Engineer: The site mixes exposed hydrophobic side chains with charged groups and open backbone. How does a nanobody cover the greasy parts while satisfying the polar ones? The target is the molybdopterin synthase sulfur carrier subunit from Pirellulaceae.

Target sequence: MTSTAPLRILLFAGVRDAAGCDVANVAVDHPVTAAKVIESVAAQIPAAAPLIGVSRLAVDGRYVGPDHVIRHADVELALIPPVSGG

Starting nanobody: EVQLVESGGGLVQPGGSLRLSCAASGFQVRLAVLAWFRQAPGKEREGVSGIIAIEGATYYADSVKGRFTISSDNAKNTVYLQMNSLRPEDTAVYYCARLKLTSSGTLDVSDVKYWGKGTLVTVSS

The two are predicted to dock like this:
Amino acid sequence: MTSTAPLRILLFAGVRDAAGCDVANVAVDHPVTAAKVIESVAAQIPAAAPLIGVSRLAVDGRYVGPDHVIRHADVELALIPPVSGG
Amino acid sequence: EVQLVESGGGLVQPGGSLRLSCAASGFQVRLAVLAWFRQAPGKEREGVSGIIAIEGATYYADSVKGRFTISSDNAKNTVYLQMNSLRPEDTAVYYCARLKLTSSGTLDVSDVKYWGKGTLVTVSS
């Protein structure tokens, strides 16, 4: 289907800095897994791909695992890199 | 279920201090945008301070800059508002709020997704 709206993924901290932008818009068909969303963002922004690959997806204020299913575009999505150092 | 429970309100003299707490459940504070709003009798609800915990960014209304400090404790899933040098015009019900992730720090009520129940702060001699 060509009618899918892009998912908006907000990029924070080091991911935002490496990507040079604060949002990625990826075209996906729903439903889609968190793993696939992360893969799509990494493919779209090669400069940040290593960091995206080790980042976690947050959905509506909670971290999710790679098998988590996103069924609607009306969710808050964020990519959050690991906290280094401490 | 998202819940925001404020505490720490009370009666305090001008020049005094109070610390408000907002205990959050149903989401992780460190992944959200949180803010304090207040409403004095007969006035519109207005933004006081906000925090984007992911970024460590904080925002303040001009009327409270230098007197109020917002902070978070991610382990306790709690946001605080330290209020110093309190004035009678700070008298209001203070609300904890969770905002959209896209909020720009303008502390706009239209960005609020969830409200707490409020805690009353009275500043009176």
């Amino acid at each position: 289907m060509t009618s899918t709206a892009p998912l908006r993924i907000l990029l924070f901290a080091g991911v935002r800095d490496a990507a040079g932008c604060d949002v990625a818009n990826v075209a996906v068909d729903h439903p889609v897994t968190a793993a696939k969303v992360i893969e799509s963002v990494a493919a779209q922004i090669p400069a940040a791909a290593p960091l995206i690959g080790v980042s976690r997806l947050a959905v509506d204020g909670r971290y999710v695992g790679p098998d988590h299913v996103i069924r609607h575009a009306d969710v808050e999505l964020a990519l959050i890199p690991p906290v280094s150092g401490g | 279920e998202v819940q925001l429970v404020e505490s720490g309100g009370g009666l305090v003299q001008p020049g005094g201090s109070l610390r408000l707490s907002c205990a959050a459940s149903g989401f992780q504070v460190r992944l959200a945008v949180l803010a304090w709003f207040r409403q004095a009798p007969g006035k519109e609800r207005e933004g006081v301070s906000g925090i984007i915990a992911i970024e460590g960014a904080t925002y303040y209304a001009d009327s409270v800059k230098g007197r109020f400090t917002i902070s978070s404790d991610n382990a306790k899933n709690t946001v605080y508002l330290q209020m110093n040098s309190l004035r009678p015009e700070d008298t209001a019900v203070y609300y904890c709020a969770r905002l959209k992730l896209t909020s720009s720090g303008t502390l706009d009520v239209s960005d609020v997704k969830y409200w707490g129940k409020g805690t009353l702060v009275t500043v009176s001699s």

Analyst: All structures and binding effects here are predictions, with no binder ever made or tested. Numbering runs sequentially along each chain, without an antibody scheme. Initially, CDR1 lies along target G61, R62 and Y63, CDR2 meets F12, A13, R16 and I80, and CDR3 reaches L10, D60 and E76. Each mutant is built on, and compared with, the incumbent, the best design so far.

Engineer: Take L31I/I54S. Binder L31 rests against target G61, R62 and Y63, while I54 covers target F12 and I80.

Analyst: The predicted effect is strongly negative. No reliable pose emerges, so new contacts are unknown. Serine probably leaves the hydrophobic patch uncovered, and isoleucine's earlier branching may fit poorly at 31.

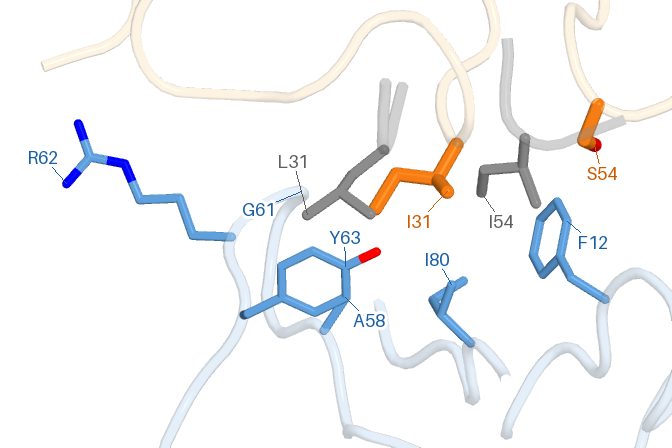
L31I/I54S near target F12, Y63 and I80, with old side chains gray, new ones orange and target residues blue. Each close-up shows one of several predicted models, with close polar atoms joined by dashes; the description keeps to bonds found in a majority of the models.

Engineer: What about F27G/L31H? Both CDR1 residues lean on target G61, with L31 also reaching R62 and Y63.

Analyst: Their predicted effect is negative by a wide margin, and the complex is uncertain. Target glycine exposes backbone that a nonpolar side chain can cover closely; deleting the ring and adding polar histidine plausibly spoils that.

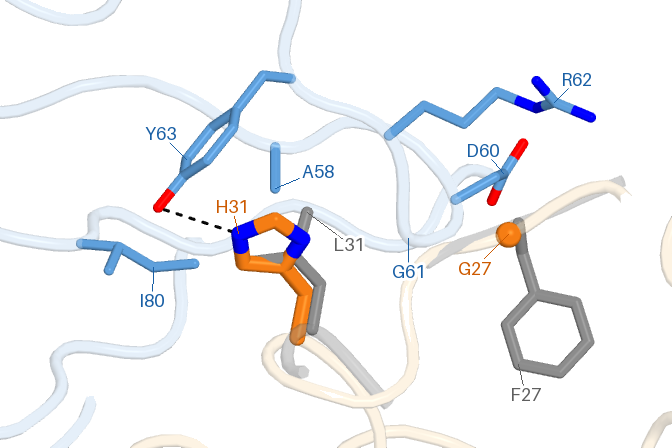
F27G/L31H around target G61, R62 and Y63.

Engineer: And F27G/I52F? Binder F27 contacts target G61, and I52 in CDR2 only grazes target F12.

Analyst: A large negative effect is predicted, without a dependable pose. Glycine might loosen CDR1, or phenylalanine might crowd CDR2.

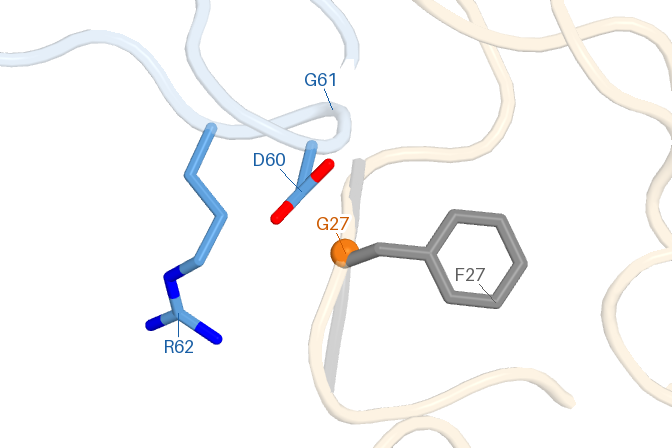
F27G beside target D60, G61 and R62.

Engineer: In CDR3, R98 hydrogen-bonds to the target D60 backbone and forms a salt bridge with E76. L101 touches target L10 and E76, bonding to the latter through its backbone. What does R98G/L101M do?

Analyst: The prediction is sharply negative, with placement unresolved. Glycine cannot supply arginine's charge or reach, a likely cost, though methionine may contribute.

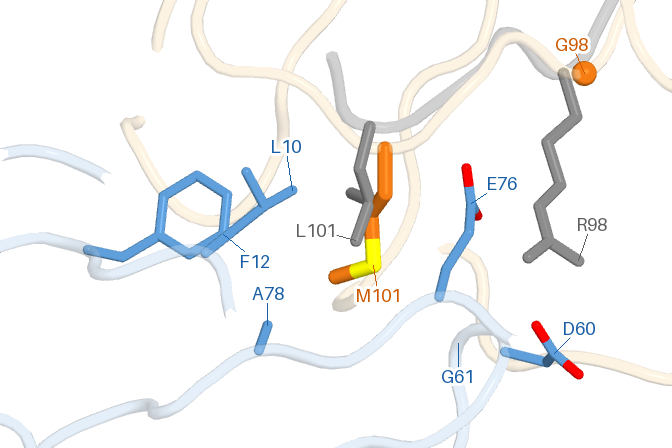
R98G/L101M near target L10, D60 and E76.

Engineer: F27L/R98H changes the ring over target G61 and the arginine serving target D60 and E76.

Analyst: Here the predicted effect is heavily negative, and no trustworthy pose results. Histidine is shorter and mostly neutral, so it probably cannot maintain the salt bridge. Leucine's share is unclear.

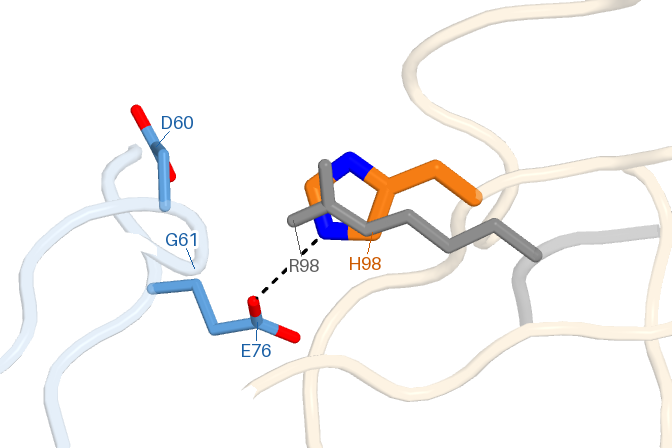
R98H beside target D60, G61 and E76.

Engineer: How does L31Q/I52F fare, replacing the leucine on target G61 through Y63 and the isoleucine at the edge of target F12?

Analyst: Its predicted effect is very negative, leaving the docking uncertain. Glutamine may bring an unsatisfied amide into a nonpolar contact, but the bulkier residue at 52 is also suspect.

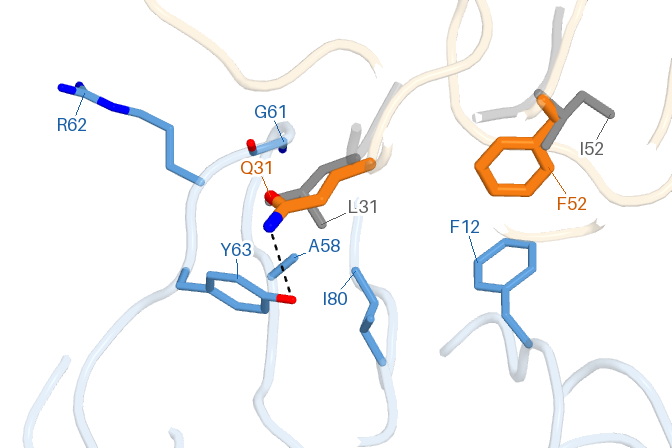
L31Q/I52F near target F12, G61 and Y63.

Engineer: Consider G26S/L101I. The binder's G26 backbone bonds to target R62, and L101 sits against target L10 and E76.

Analyst: That gives a negative predicted effect and no credible pose. Isoleucine branches next to the backbone, which could disturb the hydrogen bond to target E76; serine's role cannot be separated.

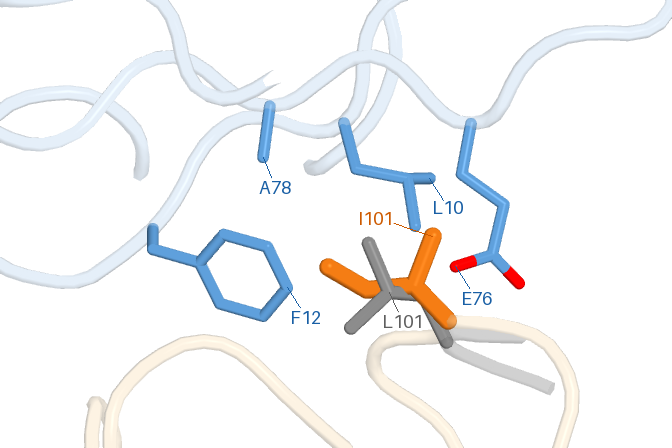
L101I beside target L10, F12 and E76.

Engineer: G26E/L31M alters that same backbone partner of target R62, plus the leucine against target G61 through Y63.

Analyst: The effect is predicted to be strongly negative, with no settled arrangement. Methionine stays hydrophobic, so leucine's shape may matter, unless losing glycine's flexibility is responsible.

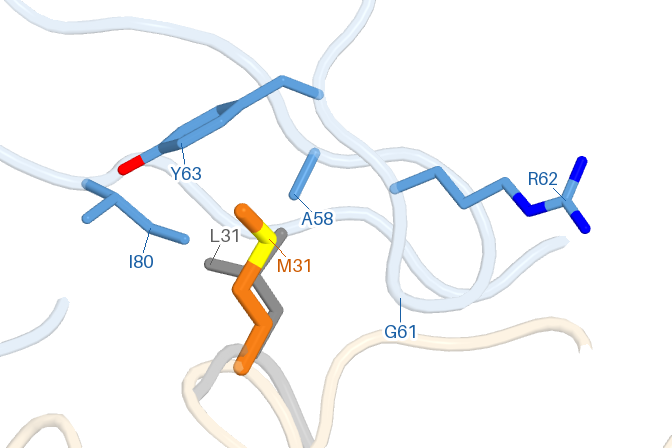
L31M near target G61, R62 and Y63.

Engineer: What of Q28E/T102S? Binder Q28 makes a backbone-to-backbone hydrogen bond with target G61, and T102 rests on target L10.

Analyst: The predicted effect is positive, and this becomes the incumbent. E28 keeps the backbone bond, while S102 only brushes target L10. Glutamate might suit the nearby target R62, but no salt bridge appears, and the contacts do not explain the gain.

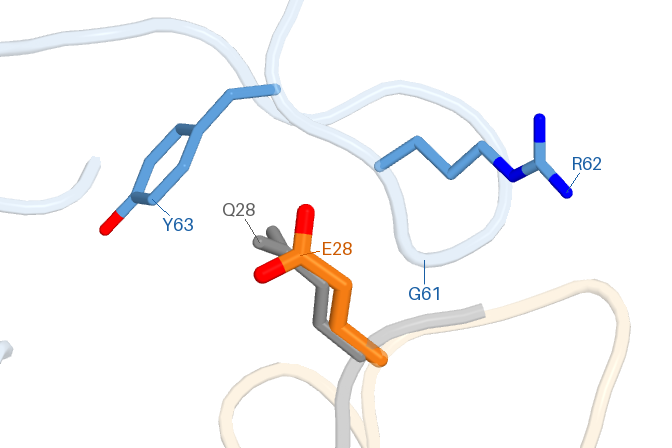
Q28E beside target G61, R62 and Y63.

Engineer: On that background, G26K/S102L changes the backbone partner of target R62 and the serine skimming target L10.

Analyst: It comes out negative in the prediction. K26 retains the backbone bond, and L102 still hardly reaches target L10. The extra bulk apparently buys nothing, and lysine may be unwelcome near the target's arginine.

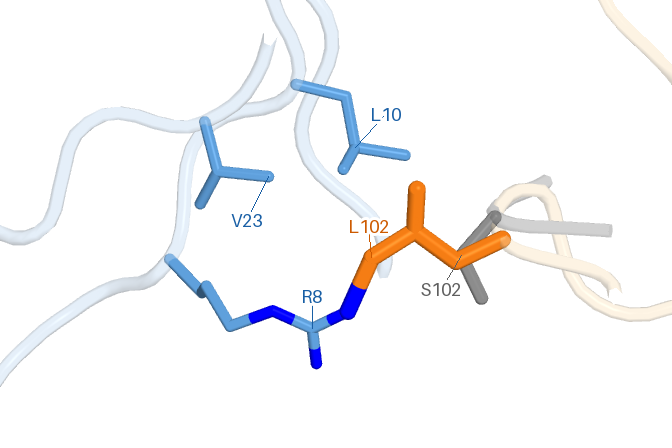
S102L near target R8, L10 and V23.

Engineer: And R98T/L101F? In the incumbent, R98 pairs with target E76, while L101 contacts target L10, F12 and E76 and keeps its backbone bond.

Analyst: Expect a large negative effect, with no reliable pose. Threonine, like glycine and histidine, presumably gives up the salt bridge, and phenylalanine may overfill leucine's space.

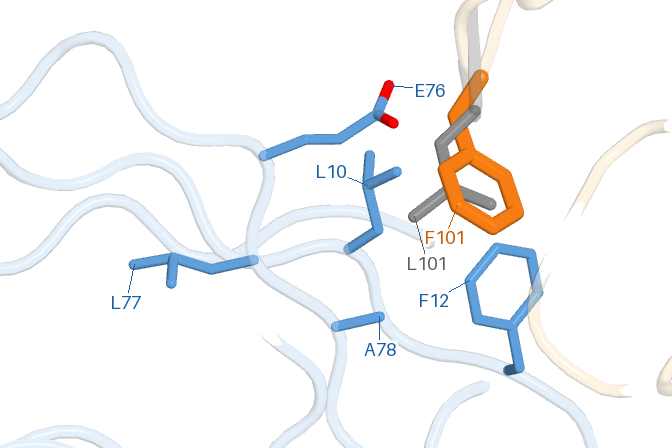
L101F among target L10, F12 and E76.

Engineer: L31F/I54T replaces the leucine on target G61 through Y63 and the isoleucine across target F12 and I80.

Analyst: The predicted effect is steeply negative, and the binding geometry is unresolved. Threonine likely covers too little of the hydrophobic patch, and a ring may be too large at 31.

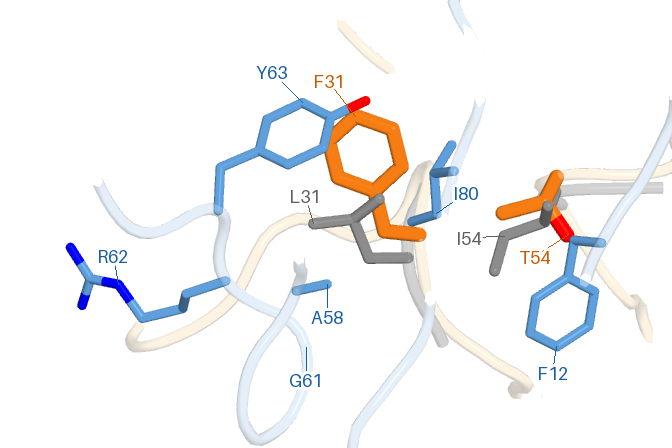
L31F/I54T near target F12, Y63 and I80.

Engineer: What happens with I52L/D111E? Neither binder residue touches the target steadily in the incumbent.

Analyst: A positive effect is predicted, and both substitutions carry forward. L52 lightly meets target F12, E111 makes no steady contact, and binder R98 regains its bond to the target D60 backbone. Subtle loop repositioning could explain this, but neither substitution can be credited alone.

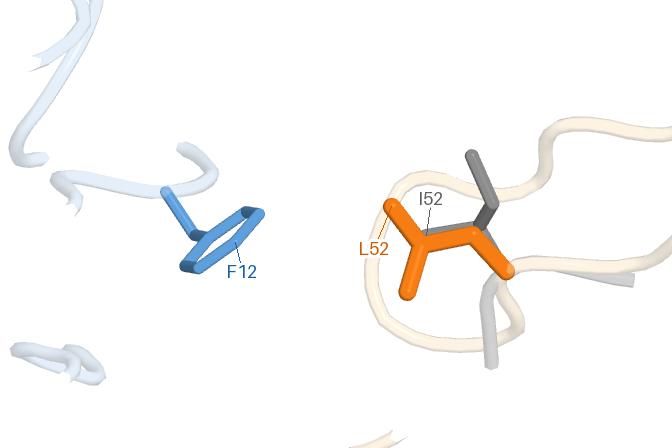
I52L beside target F12.

Engineer: L52I/L101P reverses the substitution at the fringe of target F12 and replaces the leucine on target L10, F12 and E76.

Analyst: This is markedly negative in the prediction, with no dependable pose. Proline lacks a backbone NH and restricts the loop, so it probably disrupts the bond to target E76. The reversal may add to the cost.

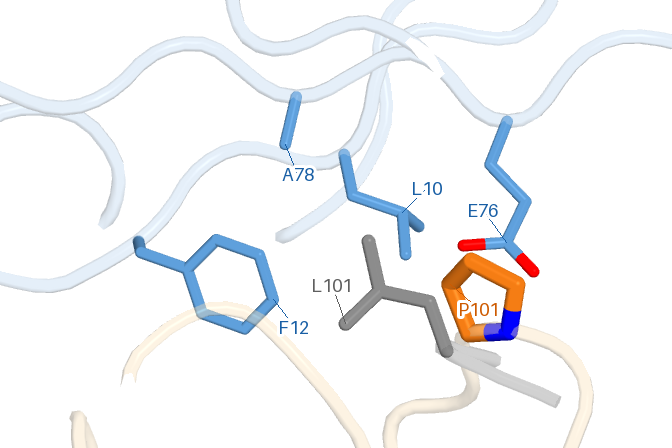
L101P near target L10, F12 and E76.

Engineer: How about S103N/G105P, at CDR3 positions lacking steady target contacts?

Analyst: The predicted effect is positive, making this the incumbent. N103 hydrogen-bonds to the target L11 backbone and lies against target F12 and D22. Its amide plausibly reaches where serine could not. P105 makes no steady contact but might stiffen the loop, so either could contribute.

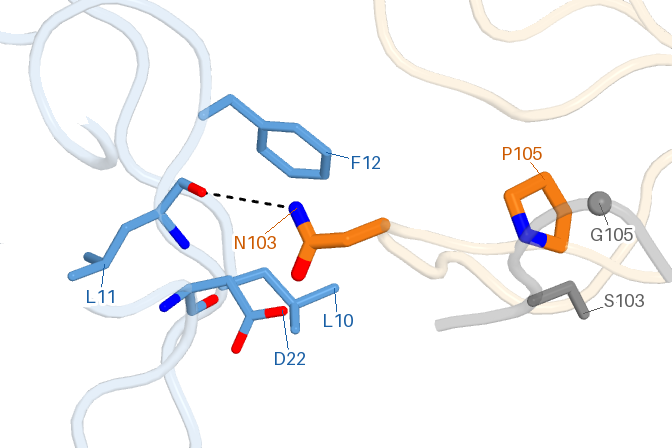
S103N/G105P near target L11, F12 and D22, with the old binder overlaid on the new pose.

Engineer: In R30S/I54L, binder R30 only brushes target Y63, while I54 covers target F12 and I80.

Analyst: The predicted effect is about neutral, so the incumbent stays. S30 has no steady contact, and L54 keeps both hydrophobic partners. Alongside the serine and threonine mutants, this suggests that 54 needs nonpolar bulk more than a particular branching.

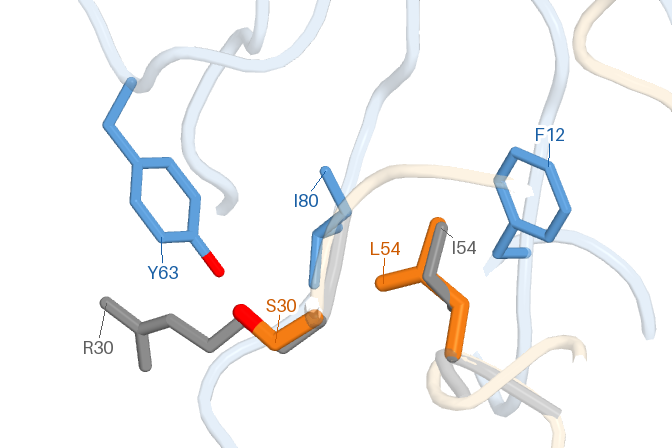
R30S/I54L near target F12, Y63 and I80.

Engineer: What about E55D/L101N? Binder E55 touches target F12, bonds to the A13 backbone and pairs with R16. L101 sits on target L10, F12 and E76.

Analyst: The prediction shows a large negative effect. D55 keeps the salt bridge but loses target F12 and A13, probably because it is shorter. N101 retains its backbone bond and touches target L10 and F12, but no longer nestles against E76. Keeping the charge seems insufficient, though polarity at 101 may also cost.

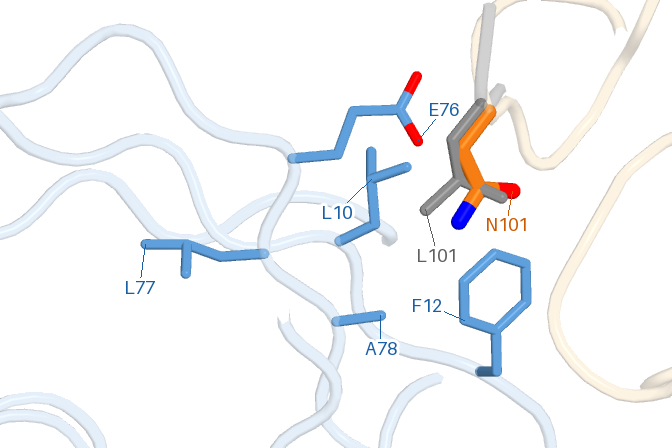
L101N among target L10, F12 and E76.

Engineer: And E28M/L101P? Binder E28 bonds backbone to backbone with target G61, and L101 has its contacts with target L10, F12 and E76.

Analyst: Strongly negative is the predicted effect. M28 keeps its bond and adds contact with target Y63, to which binder R30 now hydrogen-bonds. P101 still touches target L10 and E76 but loses F12 and the backbone bond. Those losses likely outweigh the additions, although removing the charge at 28 could matter too.

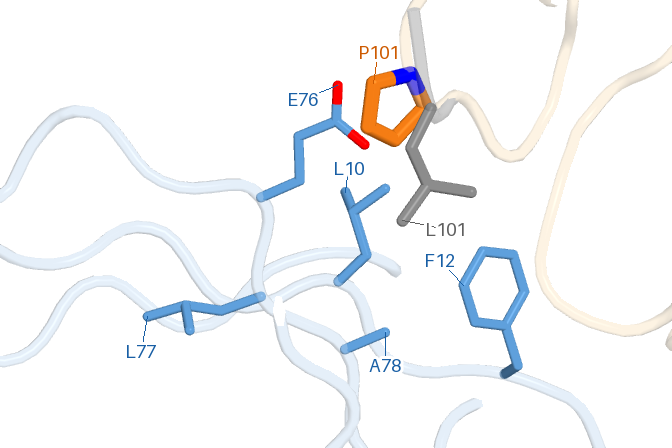
L101P beside target L10, F12 and E76.

Engineer: Which design is best overall?

Analyst: The one carrying Q28E/I52L/T102S/S103N/G105P/D111E. It is predicted to be far better than the start, with a confidently modelled interface in which binder L52 now rests on target F12.

Final nanobody: EVQLVESGGGLVQPGGSLRLSCAASGFEVRLAVLAWFRQAPGKEREGVSGILAIEGATYYADSVKGRFTISSDNAKNTVYLQMNSLRPEDTAVYYCARLKLSNSPTLDVSEVKYWGKGTLVTVSS

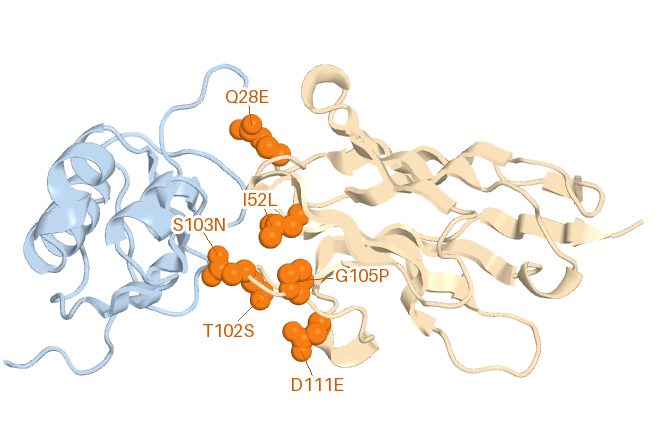
The final complex, with the target pale blue, the binder pale orange and side chains differing from the start as orange spheres.

Engineer: So what does this target want from a binder?

Analyst: The predictions favor aliphatic cover around target F12: binder L52, isoleucine or leucine at 54 reaching target I80, and L101 reaching target L10. In CDR1, they favor F27 and L31 over the target G61 loop, with backbone hydrogen bonds from binder 26 and 28.

Around those, they favor polar side chains with enough reach: binder E55 for target A13 and R16, binder R98 and K113 for target E76, and binder N103 for the target L11 backbone.

They disfavor small polar residues at 54, shortening 55, losing F27 or R98, and replacing L31 or L101, particularly with proline at 101. Since every mutant pairs substitutions, these individual preferences remain inferences. The predicted gains come from adjusting the interface's margins while preserving its central side chains and backbone bonds.